User: What surface of large ribosomal subunit protein bL9, from Actinomycetes bacterium, does this nanobody cover?

Target: MPDAVLLQDVAGVGSKGSVVAVSKGYLRNYLVPRKLAQPATKSSLAVAEQAVASQAAAKAQIAVHSAELAELLGNTTLTISRQAGDDGRLFGSVTNADVAEAIKEARGVDLDRRKIKLDEPIKQTGTFMVELELEGGVAATVKTMVVAQ

Starting nanobody: QVQLVESGGGSVQAGGSLRLSCAASGSISEISTLGWFRQAPGKEREGVAALVLAFGRAYYANSVKGRFTVSLDNAKNTVYLQMNSLKPEDTALYYCAASTGITYNFFAEEYYRYWGQGTQVTVSA

Here is the predicted structure of the unmutated complex.
């Protein structure tokens, strides 16, 4: 059974960039025509190794960037003003989108709102430690003060 | 308003070195990220390197990592791109760019607001 280098994830066969043993017919008639794999040669294996290394290096840069962002956000206090009653209840709420916008305004950081872990919108004034999950699984928190207008 | 002016381009043989400069002027206190981009003939412009000022951290495209180094001279408001072990594939028009924001897409040109006019680098085989 010839070796092949996968060009994409193939269910039941392997992950992108891996070397797999497959039948000659499966490789020639299914995988190659669909650009899912190519025959393992010295050249194709070298290209696959470089692609894996490139992907690993890019992931490492993202992890370093997330660690720096987590430190920046950990030293940041957001202030969000809302109309509230005398008891501190908001007439509306503060959502993860509102927190993302406050982060952008405070530090110029563009974050996907889905990275902000609010199970429920904030409905009262107070100080909240809002959790985020940054790229690479890096946890961060940002102190968020919700104040009455 | 931020103005960026590149210099230091030229022609070199493969294996040679060049240092590009990007002098920044104007409202430079607004800058959070400085980037280097390049455009080879017939190709899309691509990010090469980025420096996030708040972190003092440089990031590189894989094609240039280990060969290119970004540095900053705060006294001269100038960012440098040191290019070593140059290859014919590095032939391109090189641009300096600046952004007021910090993003994960630090090689995506749409996040950069200010651009220089470019300096040509030609690497002979």
């Amino acid at each position: 059974m010839p070796d092949a280098v996968l060009l994409q994830d193939v269910a039941g066969v392997g992950s992108k960039g891996s070397v797999v043993a497959v039948s000659k017919g499966y490789l020639r008639n299914y995988l190659v025509p669909r650009k899912l794999a190519q025959p393992a040669t010295k050249s194709s294996l070298a290209v696959a190794e470089q692609a894996v290394a490139s992907q690993a290096a890019a992931k490492a840069q993202i992890a370093v960037h997330s660690a720096e962002l987590a430190e920046l956000l950990g030293n940041t206090t957001l202030t969000i003003s809302r109309q509230a009653g005398d008891d501190g209840r908001l007439f509306g709420s503060v959502t993860n989108a509102d927190v993302a916008e406050a982060i952008k305004e405070a530090r110029g950081v563009d974050l996907d709102r889905r990275k902000i872990k609010l199970d429920e919108p904030i409905k009262q004034t107070g100080t909240f430690m809002v959790e985020l999950e940054l790229e690479g699984g890096v946890a961060a928190t940002v102190k968020t003060m919700v104040v009455a207008q | 308003q931020v103005q960026l002016v590149e210099s230091g381009g030229g022609s070199v043989q493969a294996g040679g070195s060049l240092r590009l400069s990007c002098a920044a002027s104007g409202s430079i206190s607004e800058i959070s990220t400085l980037g280097w981009f390049r455009q080879a003939p017939g190709k899309e412009r691509e990010g090469v390197a980025a420096l996030v000022l708040a972190f003092g951290r440089a990031y590189y495209a894989n094609s240039v990592k280990g060969r290119f180094t970004v540095s900053l001279d705060n006294a001269k408001n100038t960012v440098y791109l040191q290019m070593n072990s140059l290859k014919p594939e590095d032939t391109a028009l090189y641009y300096c760019a600046a952004s007021t924001g910090i993003t994960y897409n630090f090689f995506a040109e749409e996040y950069y607001r200010y651009w220089g006019q470019g300096t040509q680098v030609t690497v002979s085989a």

Advisor: It covers a helical stretch of the target from Ser54 to Leu72, plus loop residues around Gly108 and Glu135. The nanobody's CDR2 lies against the helix, while CDR3 reaches both helix and loops. All structures and rankings here come from prediction, with no affinity measured. Numbering is sequential along each chain, without an antibody scheme. Substitutions are always in the nanobody, and the residues they contact are the target's.

User: What does threonine 103 to serine do? The backbone of this CDR3 residue hydrogen-bonds to His65.

Advisor: The mutant ranks higher and becomes the current lead. Serine lacks threonine's methyl group but makes the same backbone bond, so the contacts don't explain the gain.

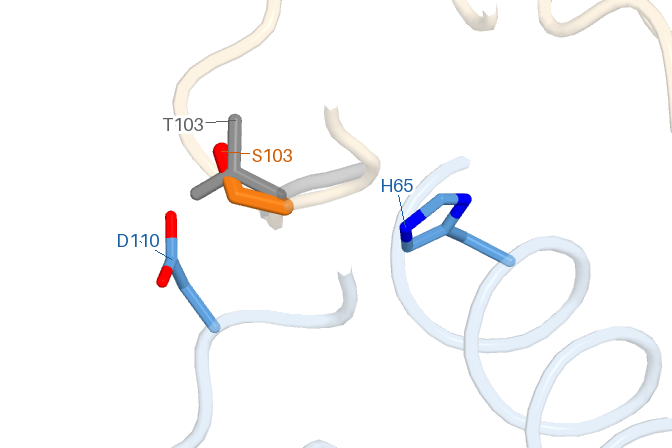
Threonine 103 to serine near His65 and Asp110, with the old side chain gray, the new one orange and target residues blue. In every panel, a dashed line is a polar contact in that particular model; the discussion ignores those that don't recur across predictions.

User: What about tyrosine 59 to serine, isoleucine 102 to phenylalanine, tyrosine 104 to arginine and tyrosine 111 to phenylalanine? In CDR2, Tyr59 rests on Gln61 and hydrogen-bonds to His65. In CDR3, Ile102 touches Val109 and pairs backbones with Gly108 and Asp110, and Tyr111 grazes Asp110. Tyr104 lies against Ile62, His65, Leu69 and Glu135, hydrogen-bonding to Ser66.

Advisor: Computed binding goes down sharply, and no reliable complex emerges. Losing two well-packed rings may be responsible, but the four effects can't be separated.

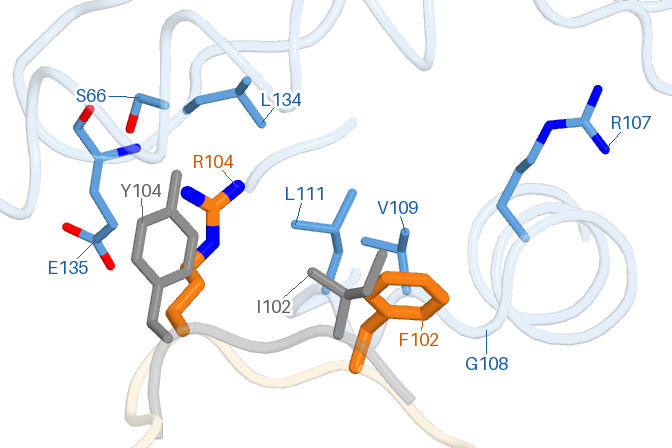
Isoleucine 102 to phenylalanine and tyrosine 104 to arginine, overlaid on the lead's pose near Gly108, Val109 and Glu135.

User: And phenylalanine 55 to leucine? That CDR2 ring sits against His65, Glu68, Leu69 and Leu72.

Advisor: It is predicted to bind far worse, with its placement uncertain. Leucine is still hydrophobic, so this patch of helix probably needs a broad, flat ring.

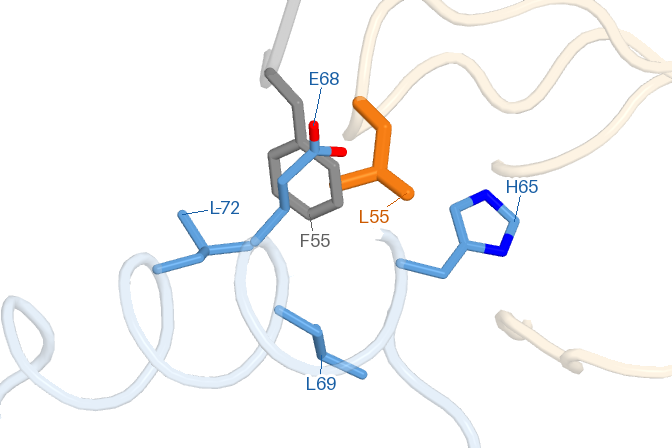
Phenylalanine 55 to leucine beside His65, Glu68, Leu69 and Leu72.

User: Suppose we combine phenylalanine 55 to arginine, glycine 101 to arginine, isoleucine 102 to proline and tyrosine 104 to aspartate. Gly101, in CDR3, only brushes Gly108, while the others hold the helix and loops.

Advisor: The mutant ranks far lower and has no dependable pose. Proline lacks the amide hydrogen used in backbone pairing, and the ring at 55 is gone. Either could contribute, though neither is isolated.

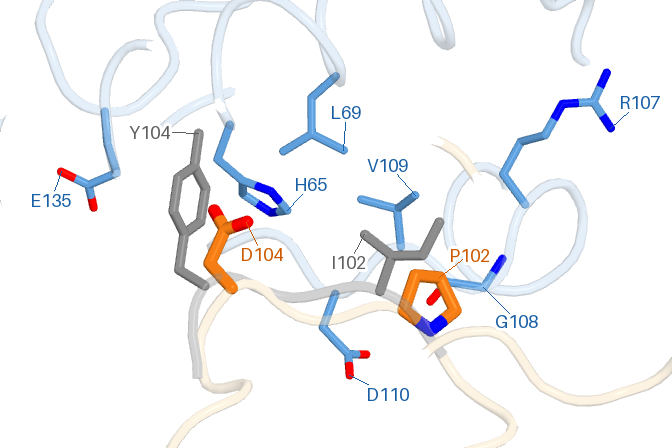
Tyrosine 104 to aspartate and isoleucine 102 to proline, superimposed on the lead's pose near His65, Gly108 and Asp110.

User: How about phenylalanine 55 to histidine, tyrosine 59 to methionine, tyrosine 104 to asparagine and phenylalanine 106 to glycine? All four rings touch His65, including Phe106 in CDR3.

Advisor: The modelled interaction gets much weaker, leaving no trustworthy arrangement. Stripping so much aromatic surface from around His65 is a plausible cause.

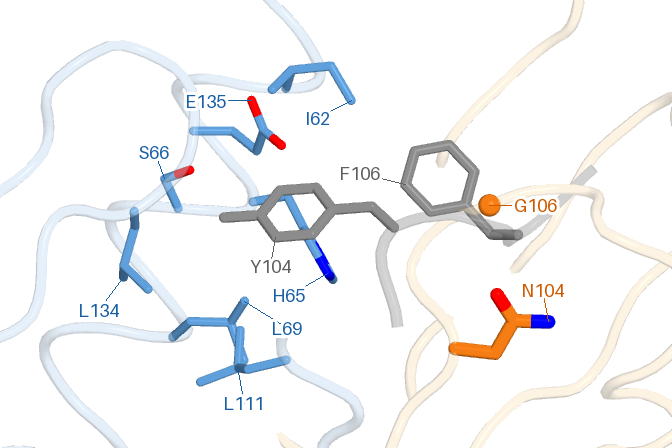
Tyrosine 104 to asparagine and phenylalanine 106 to glycine, placed on the lead's pose near Ile62, His65 and Ser66.

User: What if phenylalanine 106 to leucine is the only change to the rings on His65?

Advisor: That is far inferior by the score, and the docking is uncertain. A branched side chain apparently can't replace a flat face against the histidine.

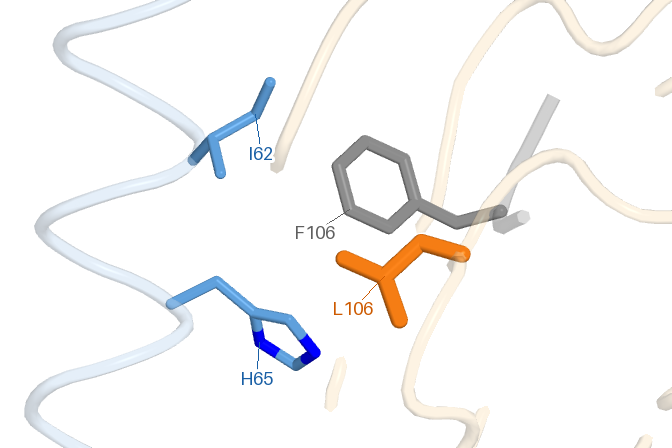
Phenylalanine 106 to leucine beside Ile62 and His65.

User: And tyrosine 104 to arginine alone, replacing the ring between the helix and Glu135?

Advisor: Computed binding drops steeply, with no convincing pose. The target's Lys115 is nearby and may repel another positive charge.

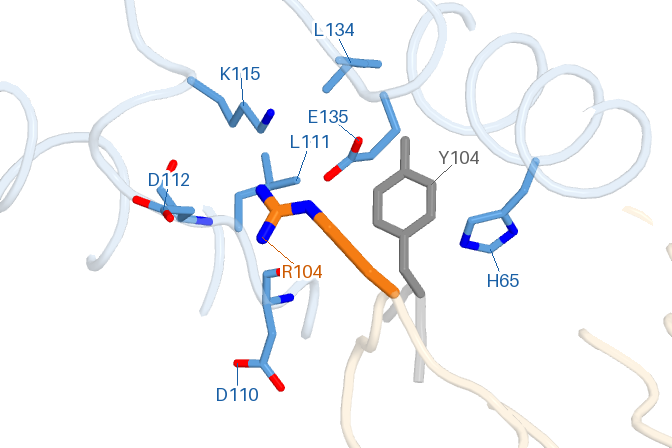
Tyrosine 104 to arginine, overlaid on the lead's pose near Leu111, Lys115 and Glu135.

User: Consider isoleucine 31 to threonine, glycine 101 to leucine, serine 103 to asparagine and phenylalanine 107 to tyrosine. Ile31 in CDR1 has no steady contact, Gly101 skims Gly108, Ser103 bonds to His65 and Phe107 in CDR3 grazes Gln61.

Advisor: The mutant ranks about level, so the current lead stays. Thr31 reaches Gly108, and Leu101 settles against the target's Lys104, Gly108 and Asp110. Asn103 keeps the backbone bond, and Tyr107 hydrogen-bonds to Gln61. Losses may offset these gains: the nanobody's Asn62 gives up a bond to the backbone of Ser54, and its Tyr104 leaves Ile62.

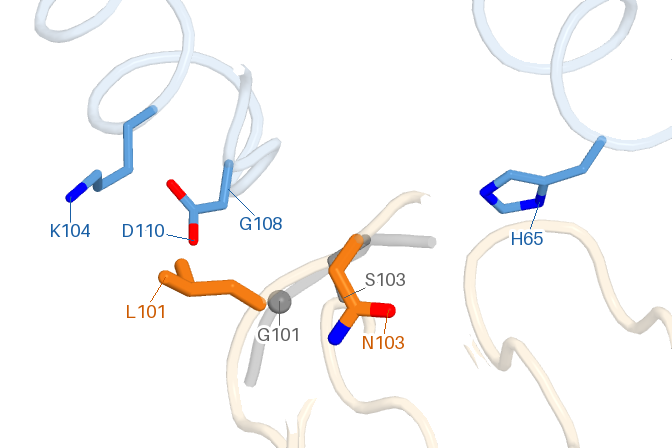
Glycine 101 to leucine and serine 103 to asparagine near the target's His65, Lys104, Gly108 and Asp110.

User: What happens with phenylalanine 55 to tyrosine, arginine 57 to asparagine, isoleucine 102 to tryptophan and tyrosine 104 to lysine? Arg57, in CDR2, leans on Val64 and forms a salt bridge with Glu68. The others touch the helix and loops as before.

Advisor: It is predicted to bind much worse, and its position is unresolved. Asparagine can't form that salt bridge, and lysine again makes 104 positive. Both are suspects.

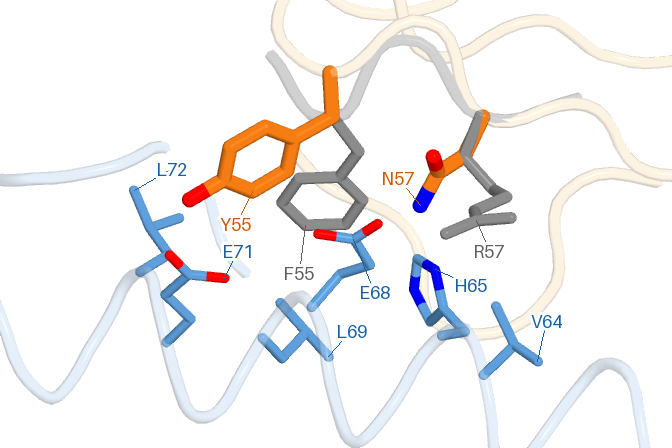
Phenylalanine 55 to tyrosine and arginine 57 to asparagine, superimposed on the lead's pose near Val64, His65 and Glu68.

User: And arginine 57 to serine, tyrosine 59 to threonine, isoleucine 102 to lysine and tyrosine 104 to arginine? Their partners include Glu68, Gln61, Val109 and Ser66, respectively.

Advisor: This ranks far lower, without a credible complex. Arginine at 104 does that even alone, so we learn little about the other three.

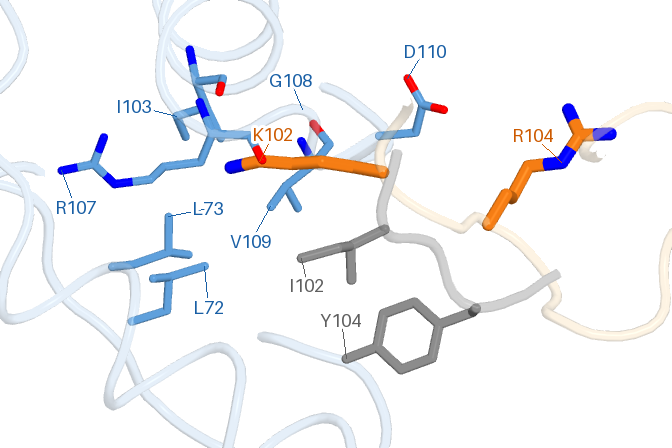
Tyrosine 104 to arginine and isoleucine 102 to lysine, placed on the lead's pose near Gly108, Val109 and Asp110.

User: How does phenylalanine 106 to tryptophan fare, enlarging a ring that rests on His65?

Advisor: The modelled interaction gets far weaker, and the pose is unreliable. Since leucine also fares poorly, the site seems to want both the shape and the size of a six-membered aromatic ring.

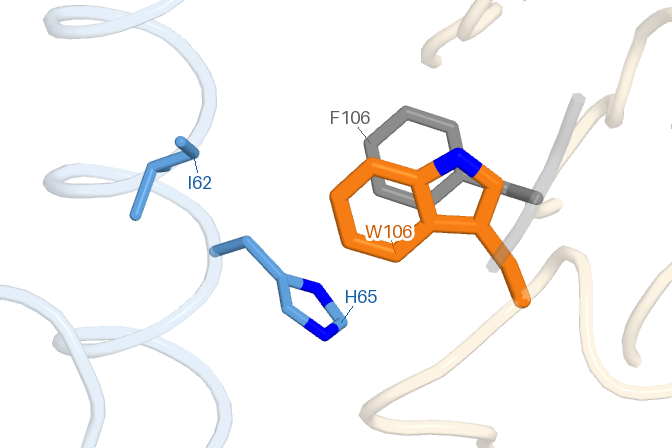
Phenylalanine 106 to tryptophan next to Ile62 and His65.

User: What of phenylalanine 55 to isoleucine, tyrosine 59 to tryptophan, glycine 101 to leucine and serine 103 to leucine? Gly101 lies by Gly108, and the rest contact His65.

Advisor: The mutant is greatly inferior by the score and can't be placed with confidence. Isoleucine at 55 may repeat leucine's shortcoming there, although the other substitutions could contribute.

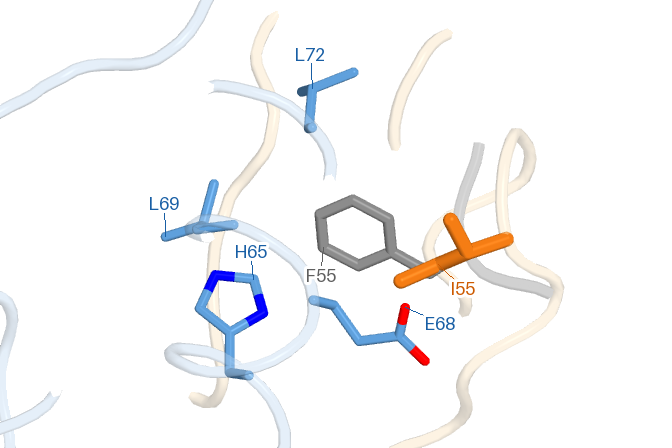
Phenylalanine 55 to isoleucine, overlaid on the lead's pose near His65, Glu68, Leu69 and Leu72.

User: And phenylalanine 55 to alanine, leaving a methyl where the ring meets the helix?

Advisor: Computed binding goes down a long way, with no settled pose. Alanine is presumably too short to cover Leu69 and Leu72.

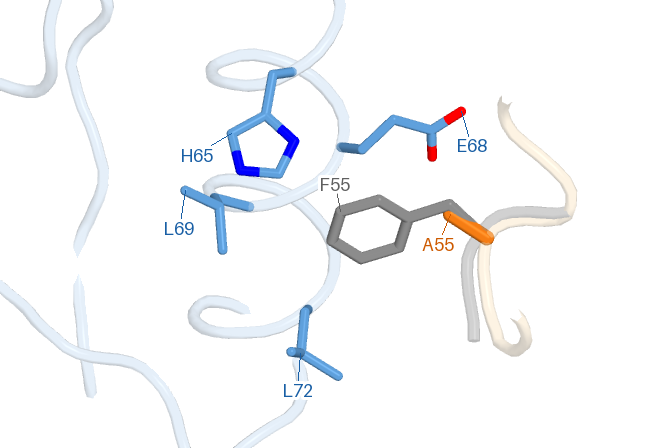
Phenylalanine 55 to alanine, superimposed on the lead's pose beside His65, Glu68, Leu69 and Leu72.

User: Take phenylalanine 55 to tyrosine, tyrosine 59 to histidine, glycine 101 to arginine and phenylalanine 107 to isoleucine. The first two lie on His65, while the others lightly touch Gly108 and Gln61.

Advisor: It ranks much lower, and no dependable structure results. A smaller ring at 59, or arginine near the target's Lys104, might be the cause.

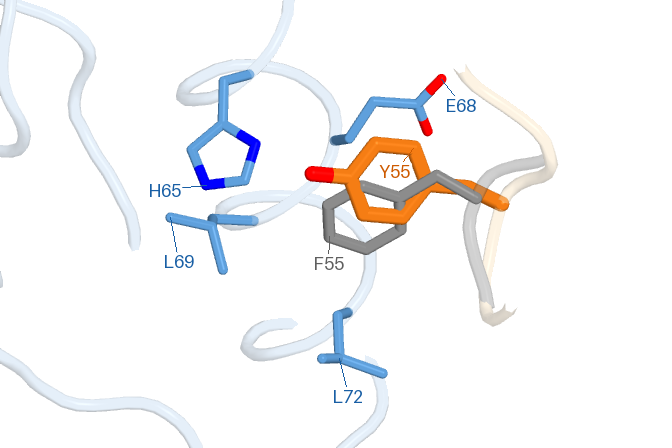
Phenylalanine 55 to tyrosine, placed on the lead's pose near His65, Glu68, Leu69 and Leu72.

User: What does phenylalanine 55 to tyrosine do by itself, adding a hydroxyl to the ring over Leu69 and Leu72?

Advisor: Computed binding is essentially unchanged, and the current lead stands. Tyr55 packs against His65 and Glu68 but no longer the leucines. It gains a hydrogen bond to His65, while Tyr59 loses its own and picks up Val64. This looks like an even trade, so the earlier mutants containing Tyr55 probably owe their drops to their other substitutions.

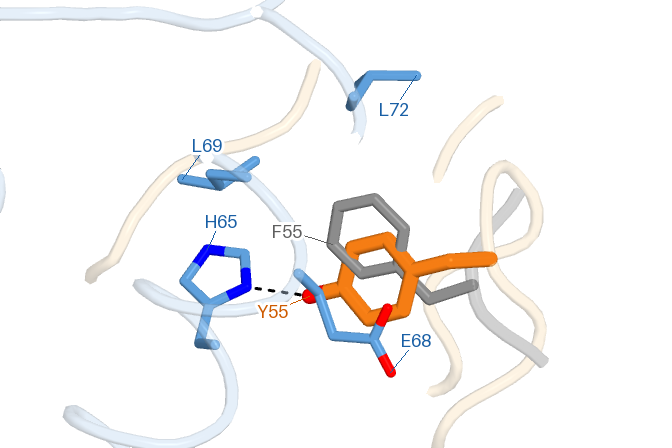
Phenylalanine 55 to tyrosine beside His65, Glu68, Leu69 and Leu72.

User: And tyrosine 104 to glutamate, replacing the ring that touches Ile62, His65, Ser66, Leu69 and Glu135?

Advisor: The modelled interaction gets stronger, making this the current lead. Glu104 leaves the helix for the target's Leu111, Lys115, Leu134 and Glu135. It forms a salt bridge with Lys115 and a hydrogen bond to the backbone of Glu135. These likely outweigh the nearby negative charge of Glu135 and the lost contact between the nanobody's Ile102 and Val109. The charge pairing also fits arginine's poor showing. Aspartate appeared only alongside other substitutions, so its own effect is unknown.

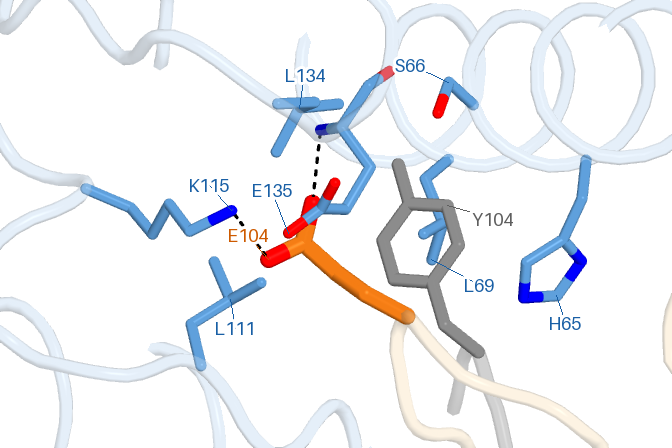
Tyrosine 104 to glutamate among His65, Leu111, Lys115, Leu134 and Glu135.

User: What about alanine 54 to arginine, at a CDR2 position with no steady contact?

Advisor: It is predicted to bind about as well, so it isn't kept. Arg54 reaches Leu72 but also approaches the target's Arg107, and repulsion may cancel the added packing.

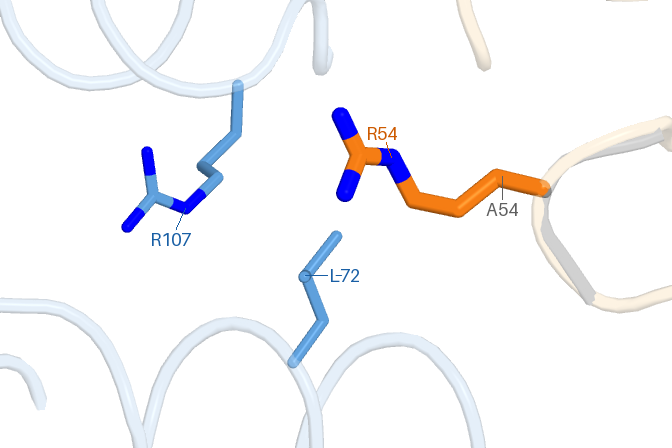
Alanine 54 to arginine near the target's Leu72 and Arg107.

User: And leucine 53 to serine, glycine 101 to tyrosine, phenylalanine 106 to tyrosine and tyrosine 111 to lysine? Leu53 in CDR2 has no stable partner, and Gly101 brushes Gly108 and Asp110. Phe106 now rests on Gln61 and His65, and Tyr111 on Asp110.

Advisor: The mutant is superior by the score and becomes the current lead. Ser53 still has no stable partner, while Tyr101 covers the target's Lys104, Gly108 and Asp110. Tyr106 keeps its packing and adds a hydrogen bond to Gln61, and Lys111 forms a salt bridge with Asp110. Any of these might help, but none is tested alone.

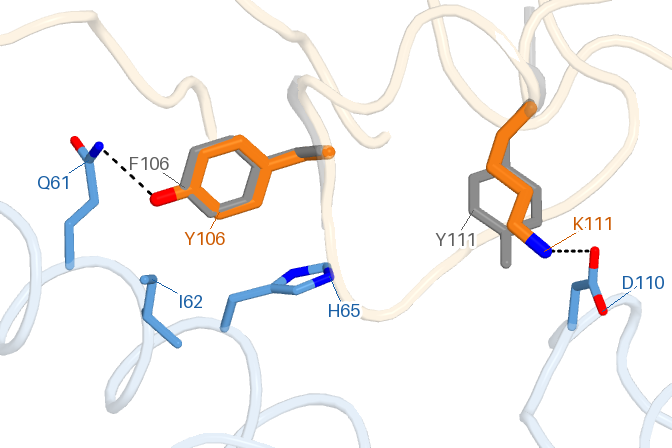
Phenylalanine 106 to tyrosine and tyrosine 111 to lysine near Gln61, His65 and Asp110.

User: Which design is best overall, and what does this target want?

Advisor: That mutant is best, carrying Ser53, Tyr101, Ser103, Glu104, Tyr106 and Lys111. It is predicted to bind far better than the start, with a confidently modelled interface.

Its sequence: QVQLVESGGGSVQAGGSLRLSCAASGSISEISTLGWFRQAPGKEREGVAALVSAFGRAYYANSVKGRFTVSLDNAKNTVYLQMNSLKPEDTALYYCAASTYISENYFAEEKYRYWGQGTQVTVSA

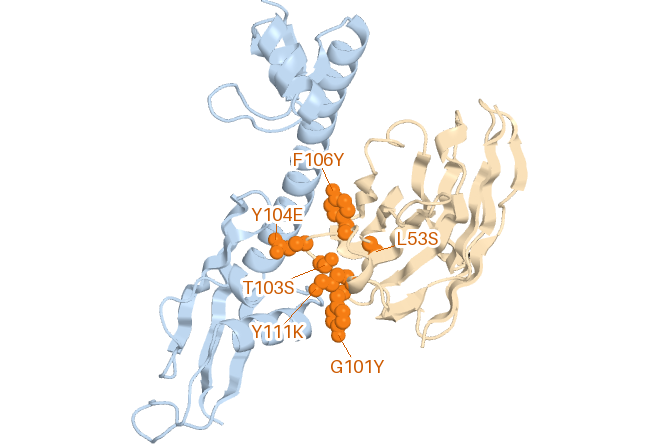
The whole final complex, with the target pale blue, the nanobody pale orange and side chains that differ from the start as orange spheres.

The predictions favor aromatic rings around the target's His65. Nanobody position 55 takes phenylalanine or tyrosine, and so does 106, though tyrosine there appears only in combination. Tyr59, the salt bridge from Arg57 to Glu68, and the backbone pairing of Ile102 with the target's loop all persist in the best design, but their individual worth is untested.

In CDR3, the predictions favor serine over threonine at 103, and glutamate at 104 facing the target's Lys115. Tyr101 on the loop and Lys111 opposite Asp110 are supported only as part of a group. The choices to avoid are leucine or alanine at 55, leucine or tryptophan at 106, and arginine at 104.